# A minibinder on a bacterial DUF4258 domain

The surface covered by the binder is a stretch of β-sheet bearing aromatic and aliphatic side chains. It is bordered by a positively charged helix and by a loop in which two aspartates precede an arginine and a proline. This surface belongs to the target, a bacterial DUF4258 domain-containing protein, and the 82-residue minibinder meets it with its strands, its loops and its second helix.

Target sequence: MALEIEQLRKLCTDKNIKWSRHALKRLRERHISMDDFEKCIMCGEIIRQYPDDRPTPSCLILGWIRPGTALHDVVGSDGEFLYAITAYYPDKNEWESDMKTRKER

Starting binder sequence: MLSRRLRRLRRLFLRWARRNRRRVRGPSARAEPSEDGSTELLVVTFETPNGPVEVALRPDRPPPQDEDDFEDYLEYGLELAQ

The two are predicted to dock like this:
Amino acid sequence: MALEIEQLRKLCTDKNIKWSRHALKRLRERHISMDDFEKCIMCGEIIRQYPDDRPTPSCLILGWIRPGTALHDVVGSDGEFLYAITAYYPDKNEWESDMKTRKER
Amino acid sequence: MLSRRLRRLRRLFLRWARRNRRRVRGPSARAEPSEDGSTELLVVTFETPNGPVEVALRPDRPPPQDEDDFEDYLEYGLELAQ
Repeated sequence: MALEIEQLRKLCTDKNIKWSRHALKRLRERHISMDDFEKCIMCGEIIRQYPDDRPTPSCLILGWIRPGTALHDVVGSDGEFLYAITAYYPDKNEWESDMKTRKER
Repeated sequence: MLSRRLRRLRRLFLRWARRNRRRVRGPSARAEPSEDGSTELLVVTFETPNGPVEVALRPDRPPPQDEDDFEDYLEYGLELAQ
């Protein structure tokens, strides 16, 4: 089932985010704060849907967390919680300047 | 095309499974059609004390950080099942 950005934002506002140990490790390695992760959801847009993923549907969110700074969040949800799966700064060599269109090689 | 991407995910799964075989029992992978038939999913099954757990992933994910994202989603599925 496809995820909806307003539902994910409500889960953030309601403090219904689950942070796995593995997700927190990745955020630390990549110098991404929990605040910036949440900001990406609150200001961003879903750019990829993975509705067939199990155990939960997942999606890729693009958010401009500061002027000129894009973040990609990978999240899942069961409707009760938003699950932080991973996040990264998109590689400018792999994405067009809009950070949501893949470059062709 | 889809089979190439599915083979990449299977290779990533095998690498992950080898690294984690002391922690995770009996991981296996199979291909499964998506509900609408538009693609095949890689379905990884783990054995846990609470029974088998499945993680199913579409192969059309962004590739340049796929290894990290793939491992991250497997770990997410495993932690959610426990």

Nothing here is measured in a laboratory: the structures and the effects of the mutations are all computed predictions. Each mutant is built on the current lead, initially the starting binder, and is compared with it.

## The target's sheet and charged loop

D69A leaves the ranking about where it was. In the binder's second helix, Asp69 rests against target Tyr88, whereas alanine finds no lasting partner. Binder Gln65 also leaves that ring while Pro63 moves onto it, so the aspartate's contact appears replaceable. The mutation is not kept.

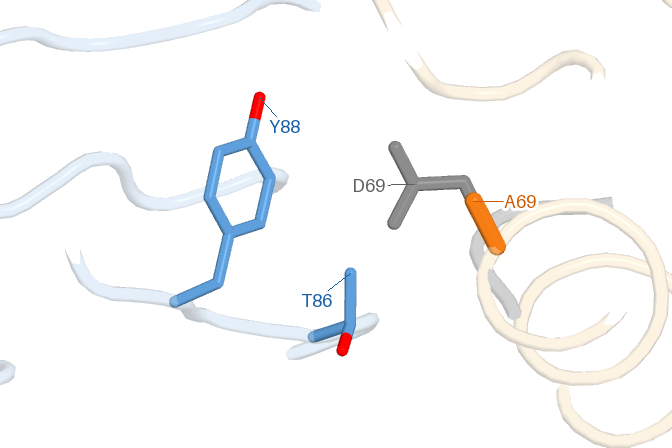
D69A near target Thr86 and Tyr88, with the old side chain in gray, the new one in orange and target residues in blue. In every panel, a dashed line is a polar contact in that particular model; the description keeps to bonds found in a majority of the models.

With E35H/A56R/Y73W, the modelled interface deteriorates. Ala56, in the binder's third strand, makes a backbone-to-backbone hydrogen bond with target Arg54. Arginine loses that bond and sets one positive charge beside another, while binder Glu32 gives up its salt bridge to Arg54. In the helix, Trp73 lacks the tyrosine's hydrogen bonds to the target backbone, and in a loop His35 only grazes target Asp52. Disruption around Arg54 is a plausible cause, though no mutation is isolated.

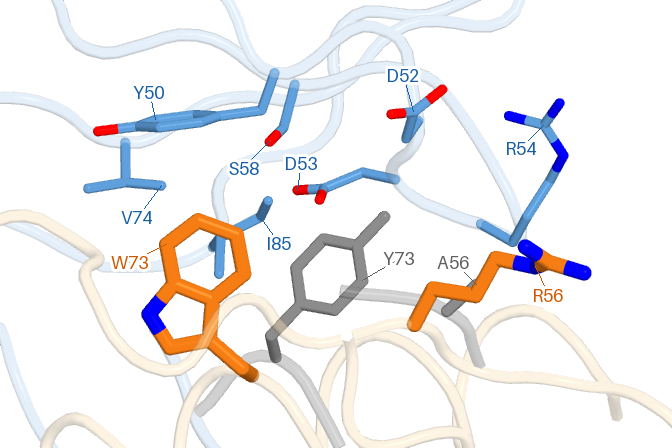
Y73W and A56R with target residues including Asp53, Arg54, Ser58 and Val74.

E35D comes out level with the current lead and is set aside. The shorter residue gains a backbone hydrogen bond to target Asp52, but the binder loop still holds a negative charge close to that carboxylate.

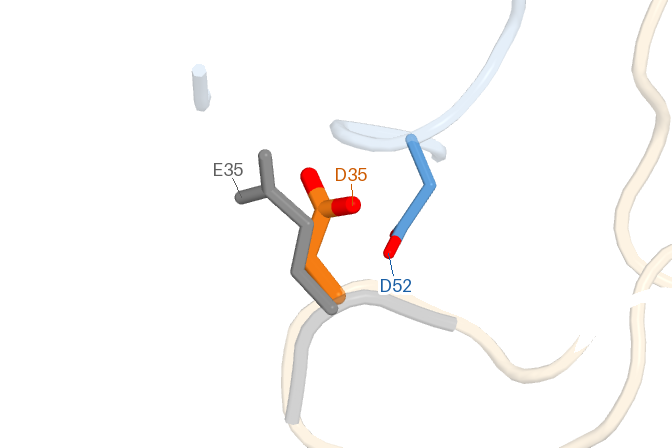
E35D beside target Asp52.

The mutant E54W/V55E/Q65Y ranks far lower. Tryptophan at binder position 54 lies against target Arg54 but cannot replace the glutamate's salt bridge, and the bridge from binder Glu32 disappears as well. The new Glu55 hardly reaches the arginine, and Tyr65 loses the glutamine's contact with target Tyr88. Depriving Arg54 of its acidic partners probably contributes, although a charge in place of valine could also unsettle the binder's strand.

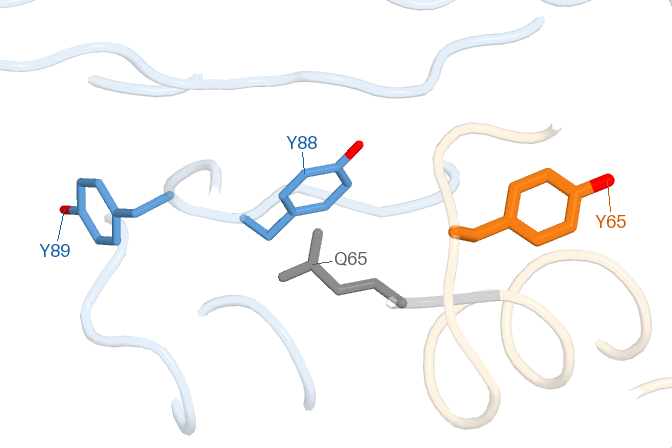
Q65Y with target Tyr88 and Tyr89.

## The binder's second helix

L57N/P63A/E75L comes out behind in the prediction. On the binder helix, Leu75 meets target His22 as the glutamate does, and strand position 57 stays at the fringe of target Asp53. In the loop between them, Ala63 loses the proline's contact with target Arg102, and binder Arg58 loses its salt bridge to target Asp52. The cost may lie in a rearranged loop, but the contacts do not single out a mutation.

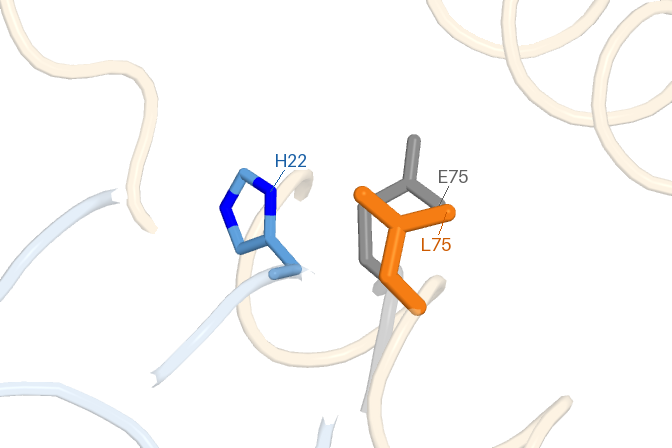
E75L next to target His22.

Y76W makes no appreciable difference and is not adopted. Binder Tyr76 lies among target Pro55, Tyr83 and Ile85 and hydrogen-bonds to Thr56. Tryptophan covers the same nonpolar patch and touches Thr56 without the bond. Its larger ring may make up for the missing polar contact.

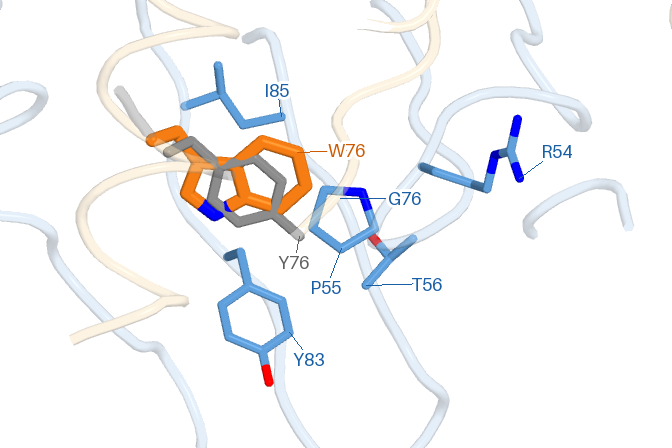
Y76W among target Pro55, Thr56, Tyr83 and Ile85.

For D72N/G77N/L80F, the modelled interaction is about as strong as before, and the lead stands. Binder Asn72 preserves the aspartate's hydrogen bonds to target His22 and Thr86, though not its salt bridge to Arg26. Farther along the helix, Asn77 settles against target Pro55, while Phe80 leaves that proline and keeps Tyr83. The charge at position 72 seems dispensable here, unless the other mutations mask its loss.

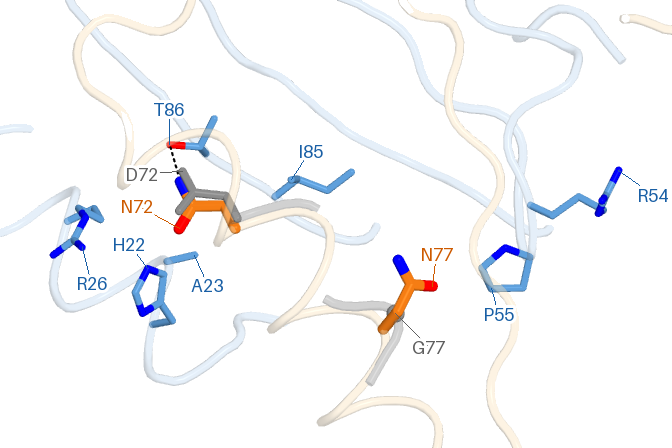
D72N and G77N with target His22, Arg26, Pro55, Ile85 and Thr86.

V55L/Y73S/E79D also ranks alongside the current lead without replacing it. Serine gives up nearly all the contacts of binder Tyr73, including hydrogen bonds to the backbone of target Arg54 and Thr56. Asp79 scarcely reaches target Ser20, and Leu55 remains peripheral. New links from binder Gln65 to the backbone of target Tyr89, and from binder Asp66 to target Arg30, may compensate. A side chain with extensive contacts is not necessarily indispensable.

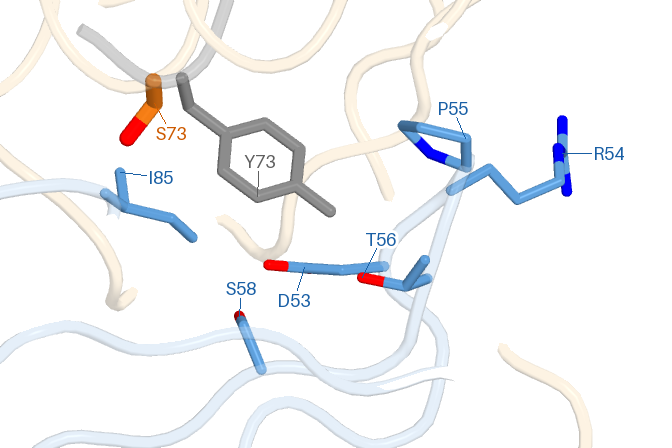
Y73S with target Asp53, Arg54, Pro55, Thr56 and Ile85.

## The binder's loops

The modelled interaction gets weaker with R61P/Q65N/D69P. Binder Arg61 lies along target Tyr50 and forms a salt bridge with Asp53, and proline does neither. Asn65 stays on target Tyr88, while Pro69 leaves it. Binder Arg58 switches its bridge from target Asp52 to Asp53. Losing Arg61 is a reasonable explanation, though the added prolines also restrict the backbone.

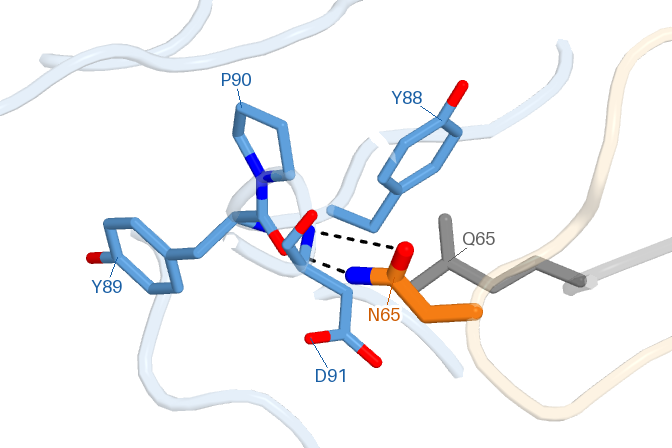
Q65N near target Tyr88, Tyr89, Pro90 and Asp91.

R61H/P64I/Q65N leaves the prediction essentially unchanged and is not carried forward. Unlike proline, histidine at binder position 61 keeps hold of both target Tyr50 and Asp53, with a hydrogen bond in place of the salt bridge. Ile64 and Asn65 make little contact. The comparison suggests that position 61 can do without arginine if another side chain reaches the same partners.

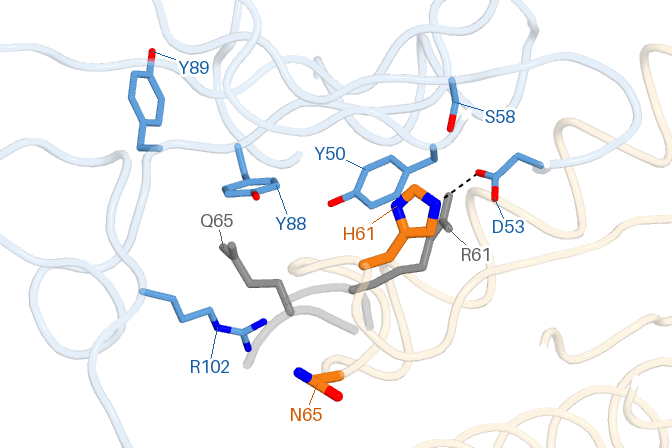
R61H and Q65N with target Tyr50, Asp53, Tyr88 and Arg102.

With S34T, the modelled interface improves. Serine in this binder loop only brushes target Asp52, whereas threonine, larger by a methyl group, fits against it. Binder Asp36 no longer sits near the like charge of Asp52, and Tyr73 gains contact with target Ser58, although Glu71 loses its bridge to target Arg26. The β-branched side chain may seat the loop more favorably. This mutant becomes the current lead.

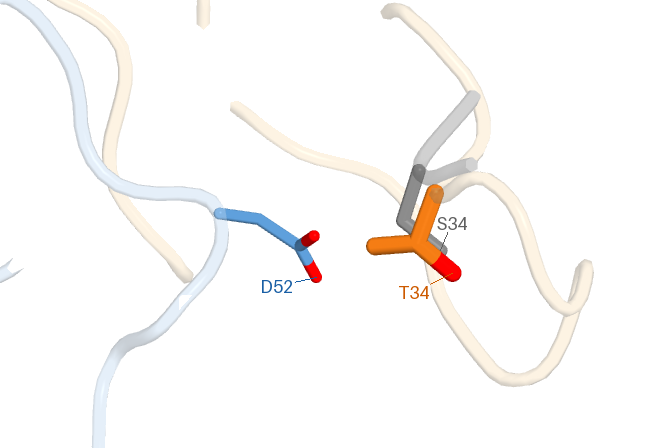
S34T beside target Asp52.

## The helix face along target Ser20, His22 and Thr86

R61F/P64H/D72T ranks lower than the new lead. Binder Phe61 retains target Tyr50 but has no polar group for Asp53, and His64 loses the proline's contact with target Tyr88. Thr72 exchanges the aspartate's hydrogen bonds to target His22 and Thr86, and its salt bridge to Arg26, for a hydrogen bond to that arginine. The polar losses at either site could account for the result.

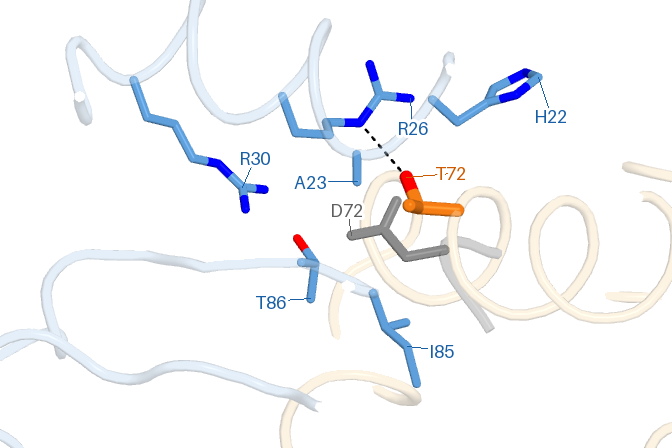
D72T with target His22, Arg26, Ile85 and Thr86.

D69P/D72Y/E79W comes out ahead in the prediction and takes over as the current lead. Near the end of the binder helix, Trp79 trades the glutamate's hydrogen bonds to the target backbone for broad contact with Lys18, Trp19, Ser20 and Tyr83. Tyr72 abandons the aspartate's polar network and lies on target Val74, Ile85 and Thr86, while Pro69 has no stable partner. Either new ring could help by burying surface, and this mutant alone cannot distinguish them.

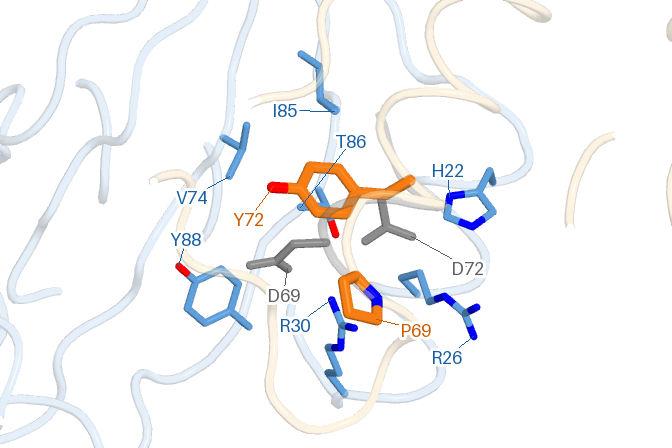
D72Y and D69P with target residues including Val74, Ile85, Thr86 and Tyr88.

The single reversion W79E makes the modelled interaction much weaker. The restored glutamate holds no consistent contact, leaving the target patch from Lys18 to Ser20 and Tyr83 without its indole cover. This isolates binder Trp79 as a major contributor in this background, probably because a broad, flat ring suits a surface formed by backbone, a lysine's aliphatic stem and an aromatic side chain. The tryptophan stays.

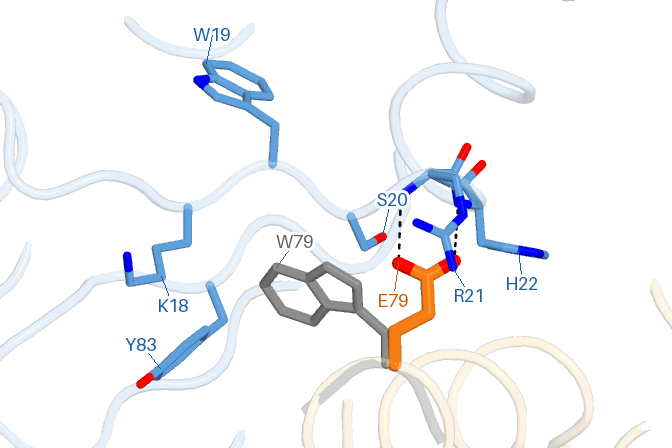
W79E with target Lys18, Trp19, Ser20, Arg21, His22 and Tyr83.

E35S/Q65S/Y72D ranks higher, and all three mutations are carried forward. Binder Ser35 removes a negative charge beside target Asp52 and adds a hydrogen bond to it while keeping the backbone one. Asp72 recovers its bonds to target His22 and Thr86 and its bridge to Arg26. Ser65 gives up the glutamine's contact with target Asp91 and only skims Tyr88. The credit cannot be divided, but a ring at position 72 is evidently not required.

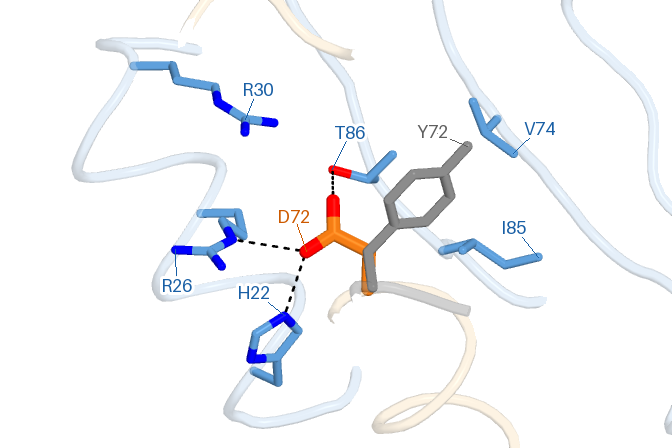
Y72D with target His22, Arg26, Val74, Ile85 and Thr86.

## Around target Tyr50 and Tyr83

Under R58N/R61P/W79E, the modelled interface deteriorates. Binder Asn58 maintains contact with target Tyr50 and adds a backbone hydrogen bond to Asp53, but Pro61 loses both of those partners. Glu79 hydrogen-bonds to target Ser20 and covers much less of the patch than tryptophan does. The losses at 61 and 79 both echo earlier mutants, and a new salt bridge from binder Asp60 to target Arg102 apparently does not offset them.

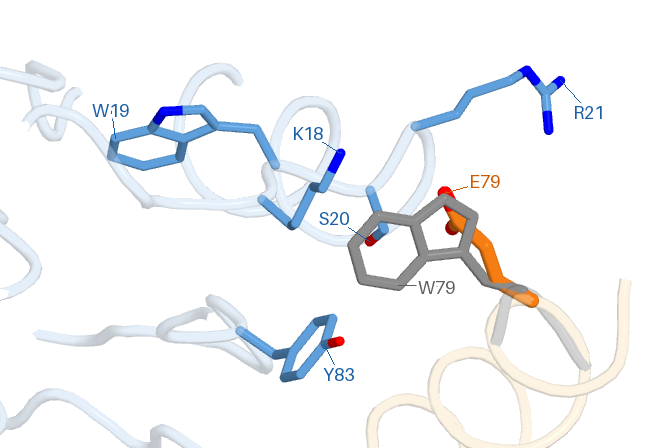
W79E near target Lys18, Trp19, Ser20 and Tyr83.

S38R/P64V/Y76F falls behind in the prediction. Binder loop position 38 has no regular partner in either form, and Val64 touches target Tyr88 as the proline does. Phe76 keeps the tyrosine's nonpolar contacts but lacks the hydroxyl that bonds to target Thr56. Binder Ala56 also loses its backbone pairing with target Arg54. Since tryptophan at 76 is tolerated without the Thr56 bond, the missing hydroxyl may not be the whole explanation.

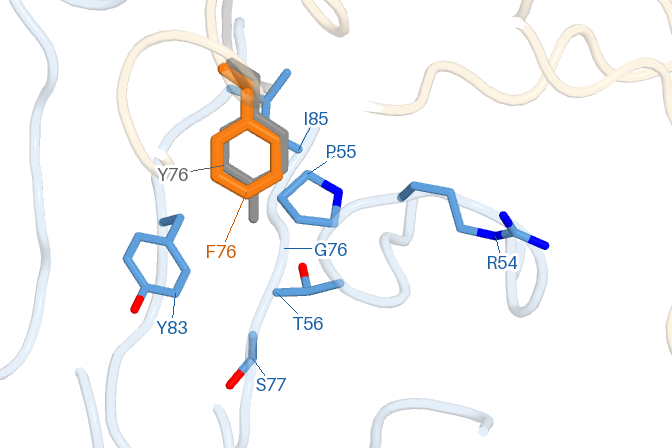
Y76F among target Pro55, Thr56, Tyr83 and Ile85.

Y76N ranks far lower than the current lead. The small amide finds hydrogen bonds to target Ser20 and the backbone of Ile85, but it loses Pro55, Tyr83 and the bond to Thr56. Read together with the tryptophan and phenylalanine mutants, this suggests that binder position 76 chiefly supplies aromatic bulk, which new polar contacts do not replace.

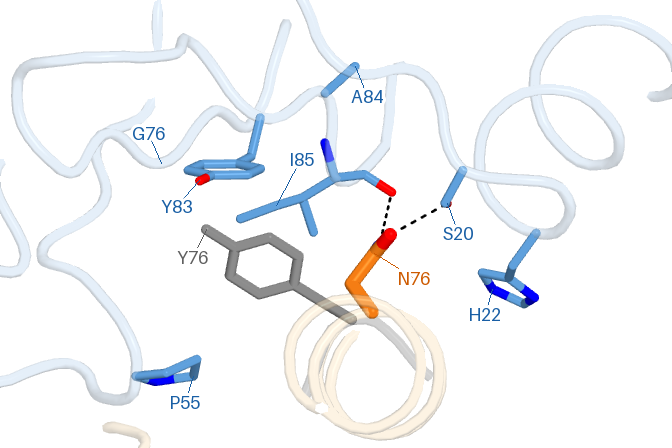
Y76N with target Ser20, Pro55, Tyr83 and Ile85.

With S35E/R58S/W79E, the modelled interaction gets much weaker. Binder Glu35 replaces the serine's hydrogen bonds to target Asp52 with a nearby like charge, and Glu79 retains only target Ser20 from the tryptophan's patch. Ser58 keeps target Tyr50 and gains hydrogen bonds to Asp53, so the two glutamates are the likelier causes, though their shares are unresolved.

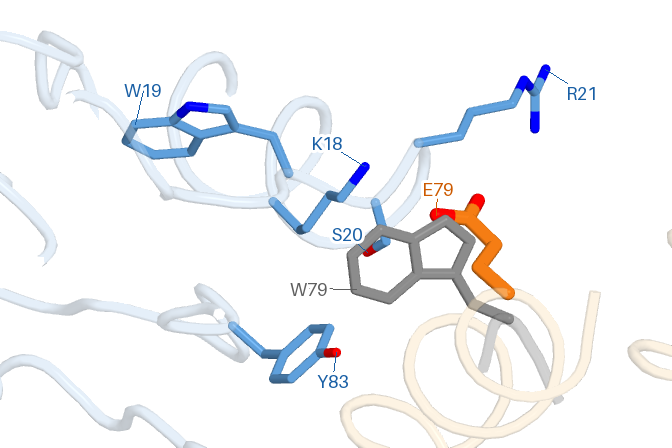
W79E beside target Lys18, Trp19, Ser20, Arg21 and Tyr83.

## The whole interface

The best design is the lead produced by E35S/Q65S/Y72D. It differs from the start by S34T/E35S/Q65S/D69P/E79W, position 72 having returned to aspartate. It ranks far higher than the starting binder, and its interface is predicted with confidence.

Final binder sequence: MLSRRLRRLRRLFLRWARRNRRRVRGPSARAEPTSDGSTELLVVTFETPNGPVEVALRPDRPPPSDEDPFEDYLEYGLWLAQ

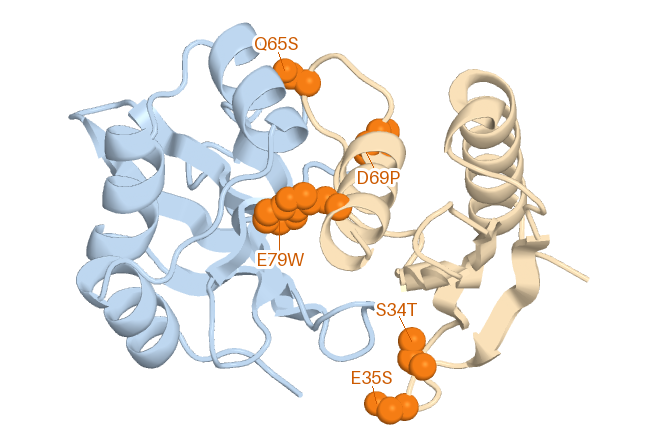
The whole final complex, with the target in pale blue, the binder in pale orange and the side chains that differ from the start as orange spheres.

Against this target, the predictions most clearly favor two large aromatic side chains on the binder helix. Tyrosine at 76, for which tryptophan can stand in, covers target Pro55, Tyr83 and Ile85. Tryptophan at 79 extends the contact across target Lys18, Trp19 and Ser20. Aspartate at binder position 72 complements target His22, Arg26 and Thr86, although asparagine and tyrosine are accommodated in combination with other mutations.

Along the target's charged loop, the predictions favor matched polar chemistry. Threonine at binder position 34 and a small, neutral hydrogen-bonding residue at 35 suit target Asp52. Binder Glu32 and Glu54 pair with target Arg54, whose backbone bonds to binder Ala56. Arginine or histidine at 61 reaches both target Tyr50 and Asp53. Except for Thr34, these preferences are inferred from combined mutations and are less certain. Binder position 69 appears permissive, and a small residue at 73 can be tolerated.

The changes to avoid, on this computed evidence, are above all a small polar residue at binder position 76 and glutamate in place of Trp79. More tentatively, the predictions also disfavor an acid at 35 facing target Asp52, a residue at 61 that cannot bond to target Asp53, and mutations that strip target Arg54 of its acidic partners or crowd it with another positive charge.